Mutating a nanobody against a ThiS family protein

The nanobody covers a helical face of a ThiS family protein from unclassified Methanoregulaceae, along with the loops that border it. This surface mixes exposed nonpolar side chains with acidic and other polar groups. Every structure and outcome described here is a prediction, and none comes from a binding experiment.

Target sequence: MKITVRMFGRFKQQFWDRKEVSVSEGATVMVALEEVISAFQEGRTTLFDDKGQVRNHIILMVNQKRISHAECGSVVLHDGDELAVLPPVAGG

Starting nanobody: QVQLQESGGGLVQAGGSLRLTCALSERISSFKSMGWFRQPPGKEREFVASLLAFTGYTHYTDSVKGRFTISRDNAENTLYLQMNSLKTEDTAVYYCAAAKKAVSLRAEQYDYWGQGTQVTVSS

The two are predicted to dock like this:
Amino acid sequence: MKITVRMFGRFKQQFWDRKEVSVSEGATVMVALEEVISAFQEGRTTLFDDKGQVRNHIILMVNQKRISHAECGSVVLHDGDELAVLPPVAGG
Amino acid sequence: QVQLQESGGGLVQAGGSLRLTCALSERISSFKSMGWFRQPPGKEREFVASLLAFTGYTHYTDSVKGRFTISRDNAENTLYLQMNSLKTEDTAVYYCAAAKKAVSLRAEQYDYWGQGTQVTVSS
Repeated sequence: MKITVRMFGRFKQQFWDRKEVSVSEGATVMVALEEVISAFQEGRTTLFDDKGQVRNHIILMVNQKRISHAECGSVVLHDGDELAVLPPVAGG
Repeated sequence: QVQLQESGGGLVQAGGSLRLTCALSERISSFKSMGWFRQPPGKEREFVASLLAFTGYTHYTDSVKGRFTISRDNAENTLYLQMNSLKTEDTAVYYCAAAKKAVSLRAEQYDYWGQGTQVTVSS
């Protein structure tokens, strides 16, 4: 299935603005992020700590609704879904 | 021909520990997903733990969370399952599995399987 991954703020320059990503059926948010990082490994330390968890200040949204980091392994994506990755707001 | 071989199973008393080892015939870095599954007597194969290669993310079924740890050694081409505080309900054949794409918890998404190793936990 295909989803859209959107990067915001400074992540646009480091990654891209938006991209279609092919993922396995029933993929969770973490499976989608694994596919993103496998294709763009330079971004791994930007998004993840050394234990494989999403860094604390990064905001994740599925179809414009925020999800918690604890839910990344359990929130299931569907064909055509949008996953947004937002950095913390610089300067406030 | 990718081959996976489990070892480290056996008989152990409840509360004990075992470490399962999965040797891979291909470089572990060629896989995006690795995991452990188990088949209890008379039941279907069920998910135990998984590891995503590039993020390093690990996921565990609720009944083993806090007791089992999945890990890998890239230099030895080896996947591990450390099993602590074993319970009789952990009795099963344990299977190592791998996939060359990122997959979630479903056994049918894994492409490569070992033959299994028996773990028996006595009360």

Residues are numbered sequentially along each chain, without an antibody numbering scheme. At the start, the binder's CDR2 residues L52, A53, F54 and T55 gather around target E34, while its Y57 lies against target M30, Q53 and G73. Binder K32 in CDR1 forms a salt bridge with target E35, and CDR3 reaches target E25, E34 and E35. All mutations are in the binder, and each variant is built from and compared with the running best.

1. With F54→D in CDR2, predicted affinity rises. The phenylalanine lay against target E34, S38 and Q41. Aspartate keeps the backbone hydrogen bonds to target E34 and R44 and adds hydrogen bonds to S38 and Q41. These bonds, or the removal of a bulky ring, may outweigh the negative charge placed near E34 and the loss of binder T55's contact with target M30. This variant becomes the running best.

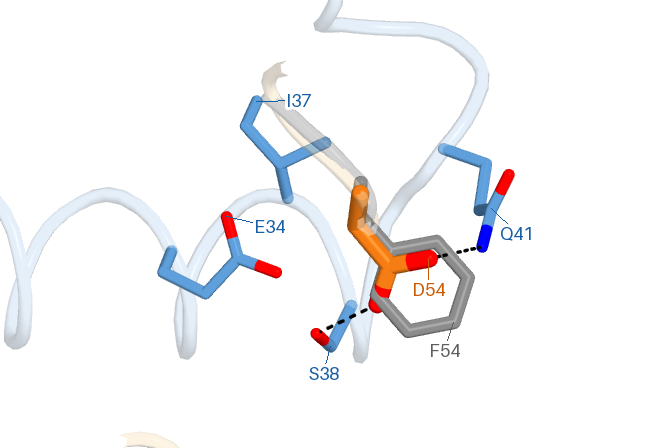
F54→D beside target E34, I37, S38 and Q41, with the old side chain gray, the new one orange and target residues blue. Here and below, any dashes link polar atoms that lie close in one sampled model; some don't hold up in repeat predictions, and the text doesn't count them.

2. Combining S33→A in CDR1 with T55→S in CDR2 makes the modelled interaction much weaker, and no reliable pose emerges. Binder S33 had no steady target contact, whereas T55 hydrogen-bonded to target E34 and R44 and packed against E34, I37 and F48. The first mutation removes a hydroxyl and the second a methyl group, but their effects cannot be separated here.

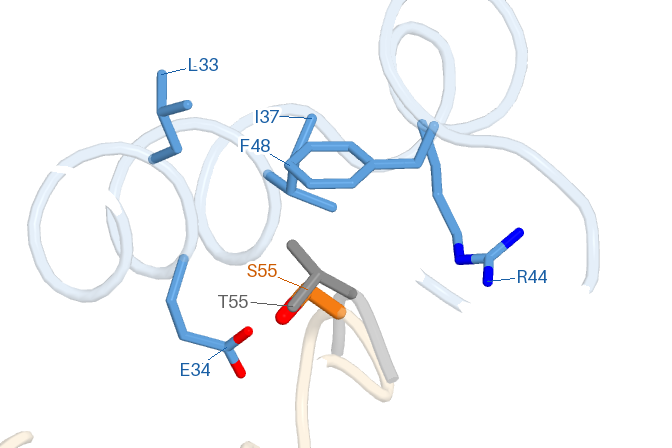
T55→S overlaid on the earlier pose, near target E34, I37, R44 and F48.

3. The CDR3 pair V103→L and S104→R is expected to reduce affinity greatly, leaving the binder's placement uncertain. V103 only grazed target S24 and V31, and S104 grazed G26 and V31. Both replacements are larger and may crowd this edge, although such slight contacts explain little.

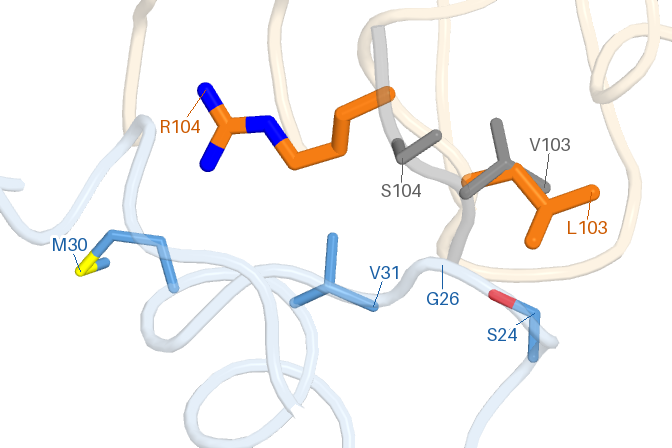
V103→L and S104→R overlaid on the earlier pose, near target S24, G26, M30 and V31.

4. When D54→A accompanies Y57→F in CDR2, predicted affinity falls steeply and the complex cannot be modelled with confidence. Alanine cannot make the aspartate's side-chain hydrogen bonds to target S38 and Q41. Phenylalanine keeps the ring that rested on target M30, Q53 and G73 but lacks its hydroxyl. Either loss could matter.

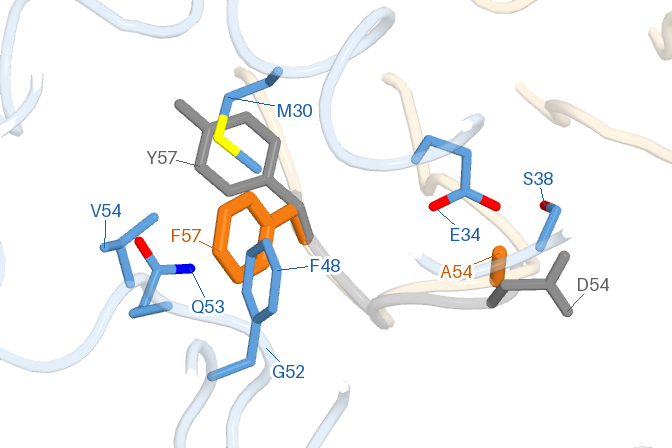
D54→A and Y57→F overlaid on the earlier pose, near target M30, E34, S38 and Q53.

5. Predicted binding is improved by A53→N in CDR2 together with Q109→N in CDR3. Position 53 keeps its backbone hydrogen bond to target E34, and the shorter amide at 109 still bonds to the backbone of target E25. The gains appear elsewhere, as binder K32, H59 and A102 now pack against target S38, S74 and V31, respectively. This suggests a closer overall fit, though neither mutation can be credited alone. Both are carried forward.

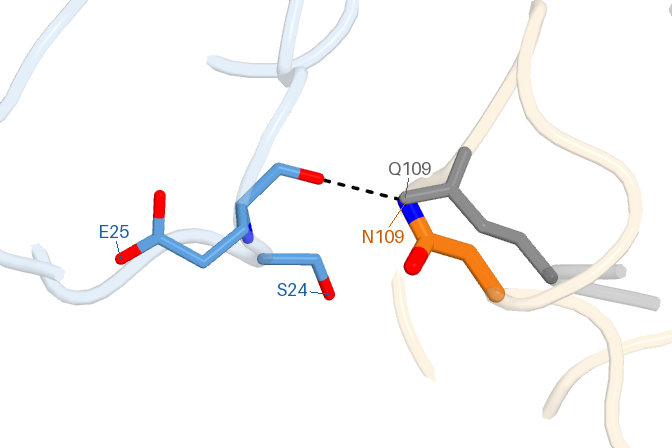
Q109→N beside target S24 and E25.

6. D54→L leaves predicted binding essentially unchanged. Leucine removes the like charge near target E34 and packs against I37, S38, Q41 and R44, while binder L52 gains contact with target V31. In exchange, the hydrogen bond to S38 goes, as do both backbone bonds to R44 and binder K32's packing on S38. Nonpolar contact seems to balance the lost polar bonds, and the running best keeps aspartate.

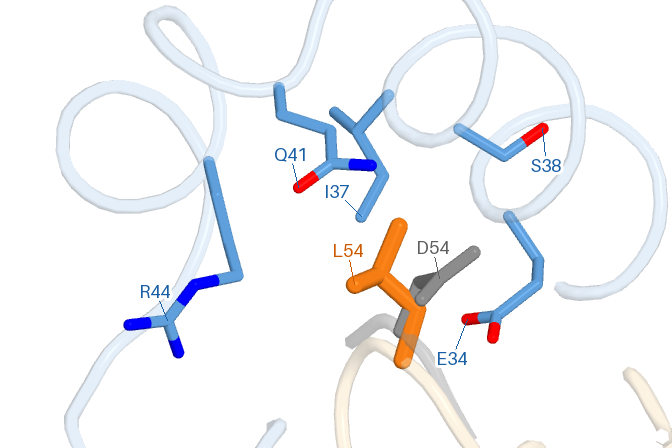
D54→L among target E34, I37, S38, Q41 and R44.

7. With Y57→V and T58→N in CDR2, predicted affinity decreases sharply and no convincing pose is found. Binder T58 merely brushed target Q53, but Y57 spanned M30, Q53 and G73. A short, branched valine is unlikely to cover that surface, making it the likelier cause, though this pair does not isolate it.

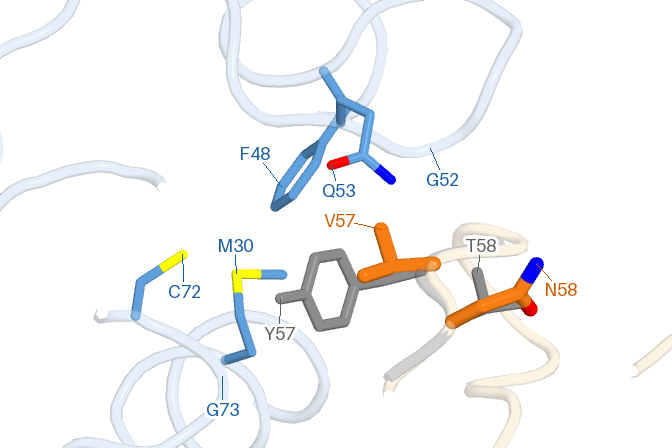
Y57→V and T58→N overlaid on the earlier pose, near target M30, Q53 and G73.

8. G56→R in CDR2 has little effect on predicted affinity. The glycine lay at the fringe of target K51 and G52, and arginine puts a positive charge near target R44. Binder D54 gains a hydrogen bond to target Q41, but D54 and T55 lose their backbone bonds to R44, and Y57 loses contact with target Q53. The contacts look poorer than the outcome implies. The mutation is not kept.

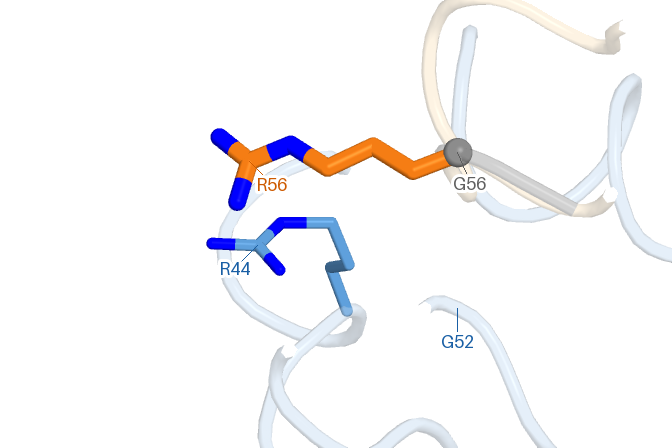
G56→R near target R44 and G52.

9. On its own, Y57→V makes the modelled interaction far weaker, again without a trustworthy pose. This mutation is therefore enough to account for variant 7. The broad tyrosine side chain appears to be needed across target M30, Q53 and G73, and nonpolar character alone does not replace it.

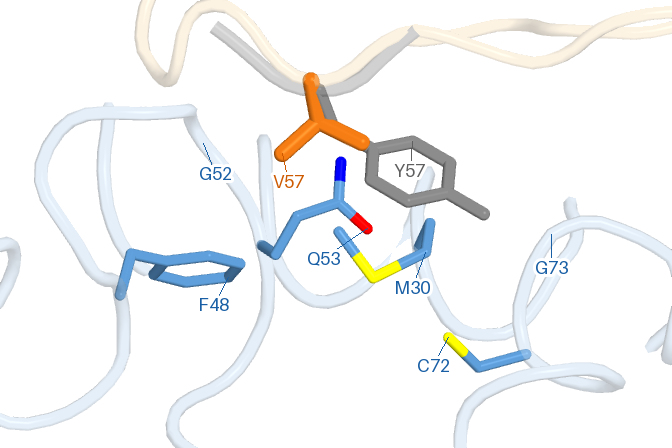
Y57→V overlaid on the earlier pose, near target M30, Q53 and G73.

10. L52→P in CDR2 is expected to reduce affinity severely, and the binding pose becomes uncertain. Leucine packed against target M30 and E34. Proline has less reach and restricts the backbone, so it may both remove that packing and distort the adjoining residues that hydrogen-bond to E34.

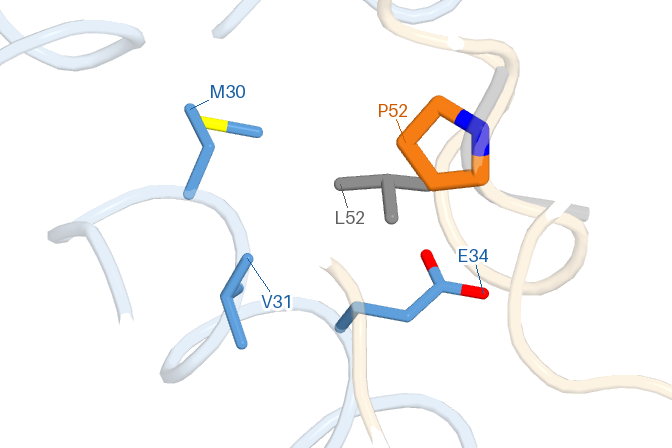
L52→P overlaid on the earlier pose, near target M30, V31 and E34.

11. After N53→T and D54→V, predicted binding is about the same. The backbone bonds to target E34 and R44 survive, as one might expect of bonds that use no binder side chain. Valine trades the aspartate's hydrogen bond to target S38, and its like charge, for packing on E34, I37 and S38. The running best stands.

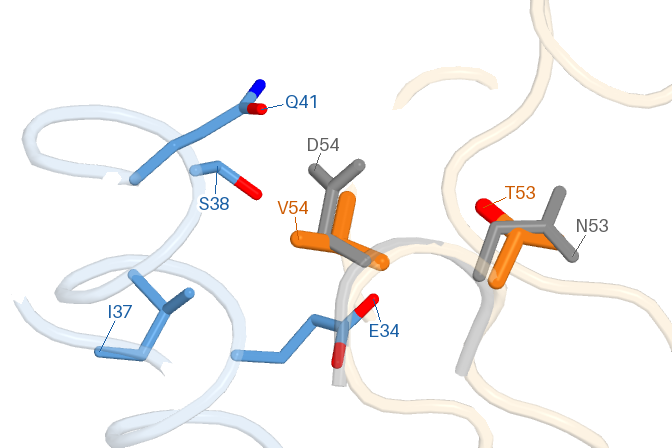
N53→T and D54→V near target E34, I37, S38 and Q41.

12. With L52→M, predicted affinity falls a long way. Methionine retains the leucine's contacts with target M30 and E34 and adds V31, so the contacts do not explain the loss. Taken with the proline result, this suggests that the site depends on leucine's particular branched shape.

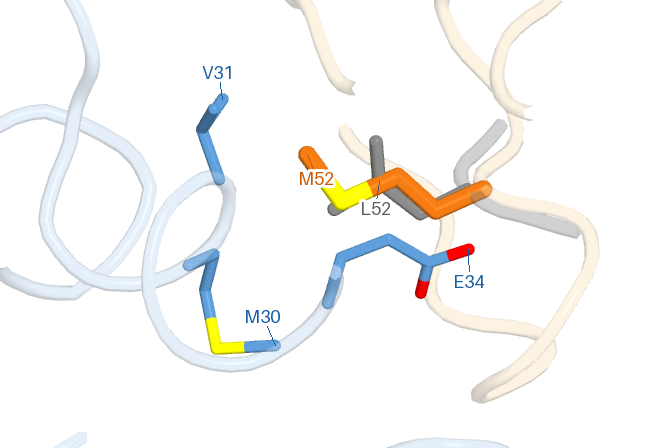
L52→M against target M30, V31 and E34.

13. Pairing Y57→L with V103→K greatly reduces predicted binding, and no dependable complex results. Leucine lacks the flat ring that covered target M30, Q53 and G73, while lysine brings a long, charged chain to the margin by target S24 and V31. Losing the tyrosine is a plausible cause after variant 9, but the lysine may contribute.

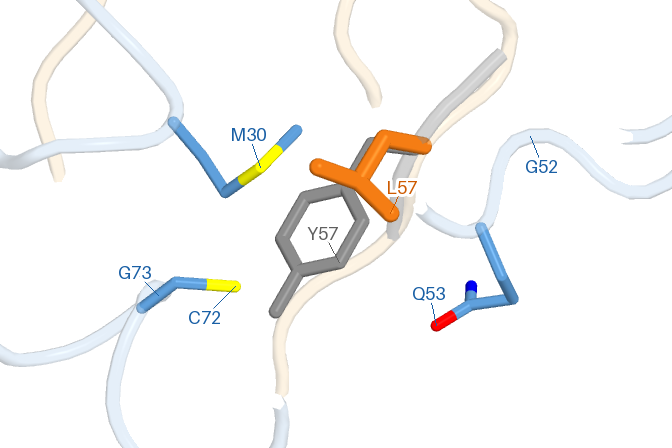
Y57→L overlaid on the earlier pose, near target M30, Q53 and G73.

14. Predicted affinity increases with D54→L and T55→S together. Leucine packs on target I37, S38 and Q41, and this time both positions keep their backbone bonds to E34 and R44. Serine preserves the hydroxyl bond to E34 and the contact with F48, while giving up packing on E34 and I37. Binder Y57 gains target G52, and binder K32 loses its packing on S38. Since D54→L alone was neutral, serine makes the difference in this setting, perhaps by leaving room for leucine at I37. The loss in variant 2 may thus reflect S33→A or the different neighbors. This variant becomes the running best.

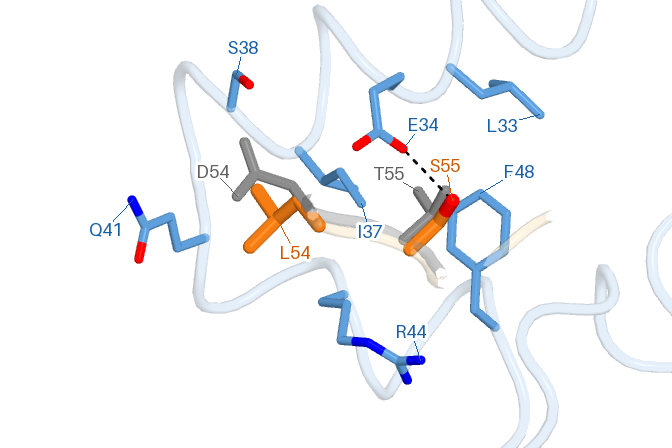
D54→L and T55→S near target E34, I37, S38, Q41, R44 and F48.

15. The modelled interaction gets much weaker with Y57→K and the CDR3 mutation L105→Y, and the pose is left in doubt. A flexible, charged chain replaces the ring lying on target M30, G52, Q53 and G73, and a bulkier ring replaces the leucine on target T28. The result fits a need for tyrosine at 57 but says little about position 105 alone.

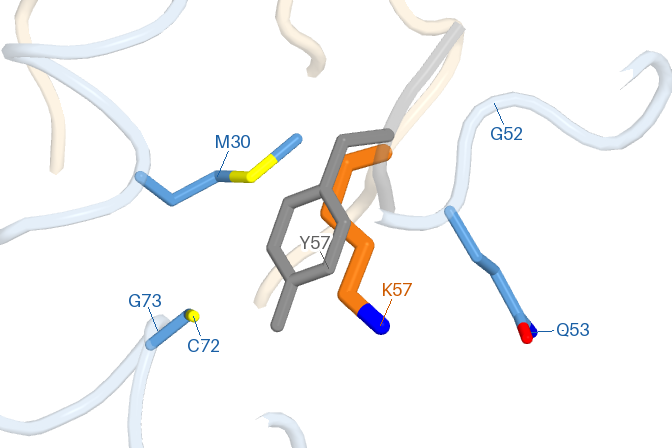
Y57→K overlaid on the earlier pose, near target M30, G52, Q53 and G73.

16. Introducing L52→P into the current running best lowers predicted affinity drastically, with no credible pose. Here the leucine contacted target V31 as well as M30 and E34. The changes at binder positions 54 and 55 evidently do not compensate for proline at 52.

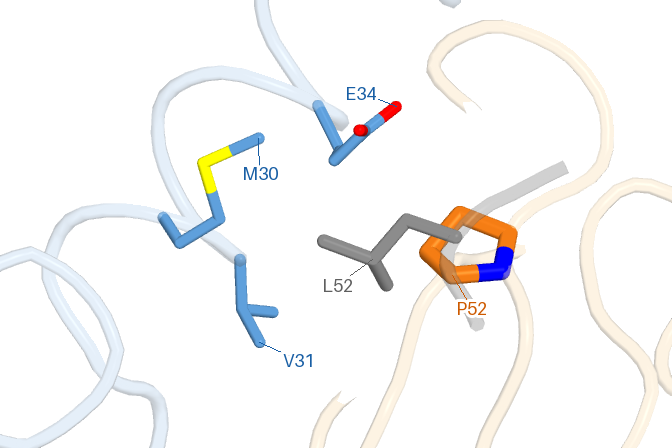
L52→P overlaid on the earlier pose, beside target M30, V31 and E34.

17. With N53→V and the CDR3 mutation K101→R, predicted binding is effectively unchanged. Valine maintains the backbone bond to target E34. Arginine, like the lysine, only skims target S24 and E35, now also brushing S22 and V23, and forms no salt bridge. Binder A102 gains a backbone bond to target S24 without evident net benefit, and neither mutation is kept.

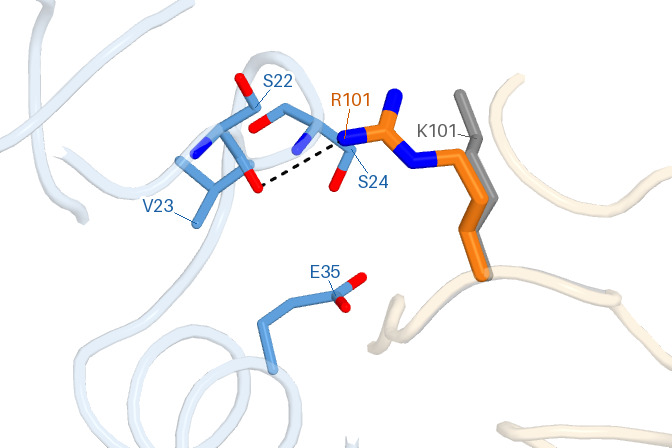
K101→R near target S22, V23, S24 and E35.

The best design overall is variant 14, which differs from the start by A53→N, F54→L, T55→S and Q109→N. Its interface is modelled with confidence, and its predicted binding is much stronger than that of the starting nanobody.

Final nanobody: QVQLQESGGGLVQAGGSLRLTCALSERISSFKSMGWFRQPPGKEREFVASLLNLSGYTHYTDSVKGRFTISRDNAENTLYLQMNSLKTEDTAVYYCAAAKKAVSLRAENYDYWGQGTQVTVSS

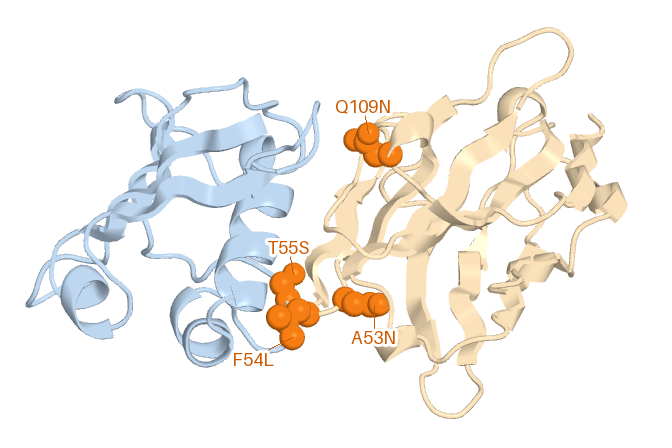
The final complex, with the target pale blue, the binder pale orange and side chains that differ from the start as orange spheres.

Against this target, the predictions favor a CDR2 loop whose backbone at positions 53 to 55 hydrogen-bonds to target E34, with 54 and 55 also bonding to R44. Position 53 accepts several small or medium side chains. Position 54 does comparably with aspartate or an aliphatic residue, and best as leucine over target I37, S38 and Q41 with serine at 55 supplying a hydroxyl to E34. On either side, the models prefer leucine at 52 against target M30 and V31, and tyrosine at 57 across M30, G52, Q53 and G73.

The favored design also retains binder K32 opposite target E35, A102 against V31, E34 and E35, and an amide at 109 for the E25 backbone, although none was tested alone. The predictions argue against proline or methionine at 52, phenylalanine at 54 and loss of the tyrosine at 57. Larger side chains at 103 to 105 also call for caution, though they fared poorly only in paired mutations.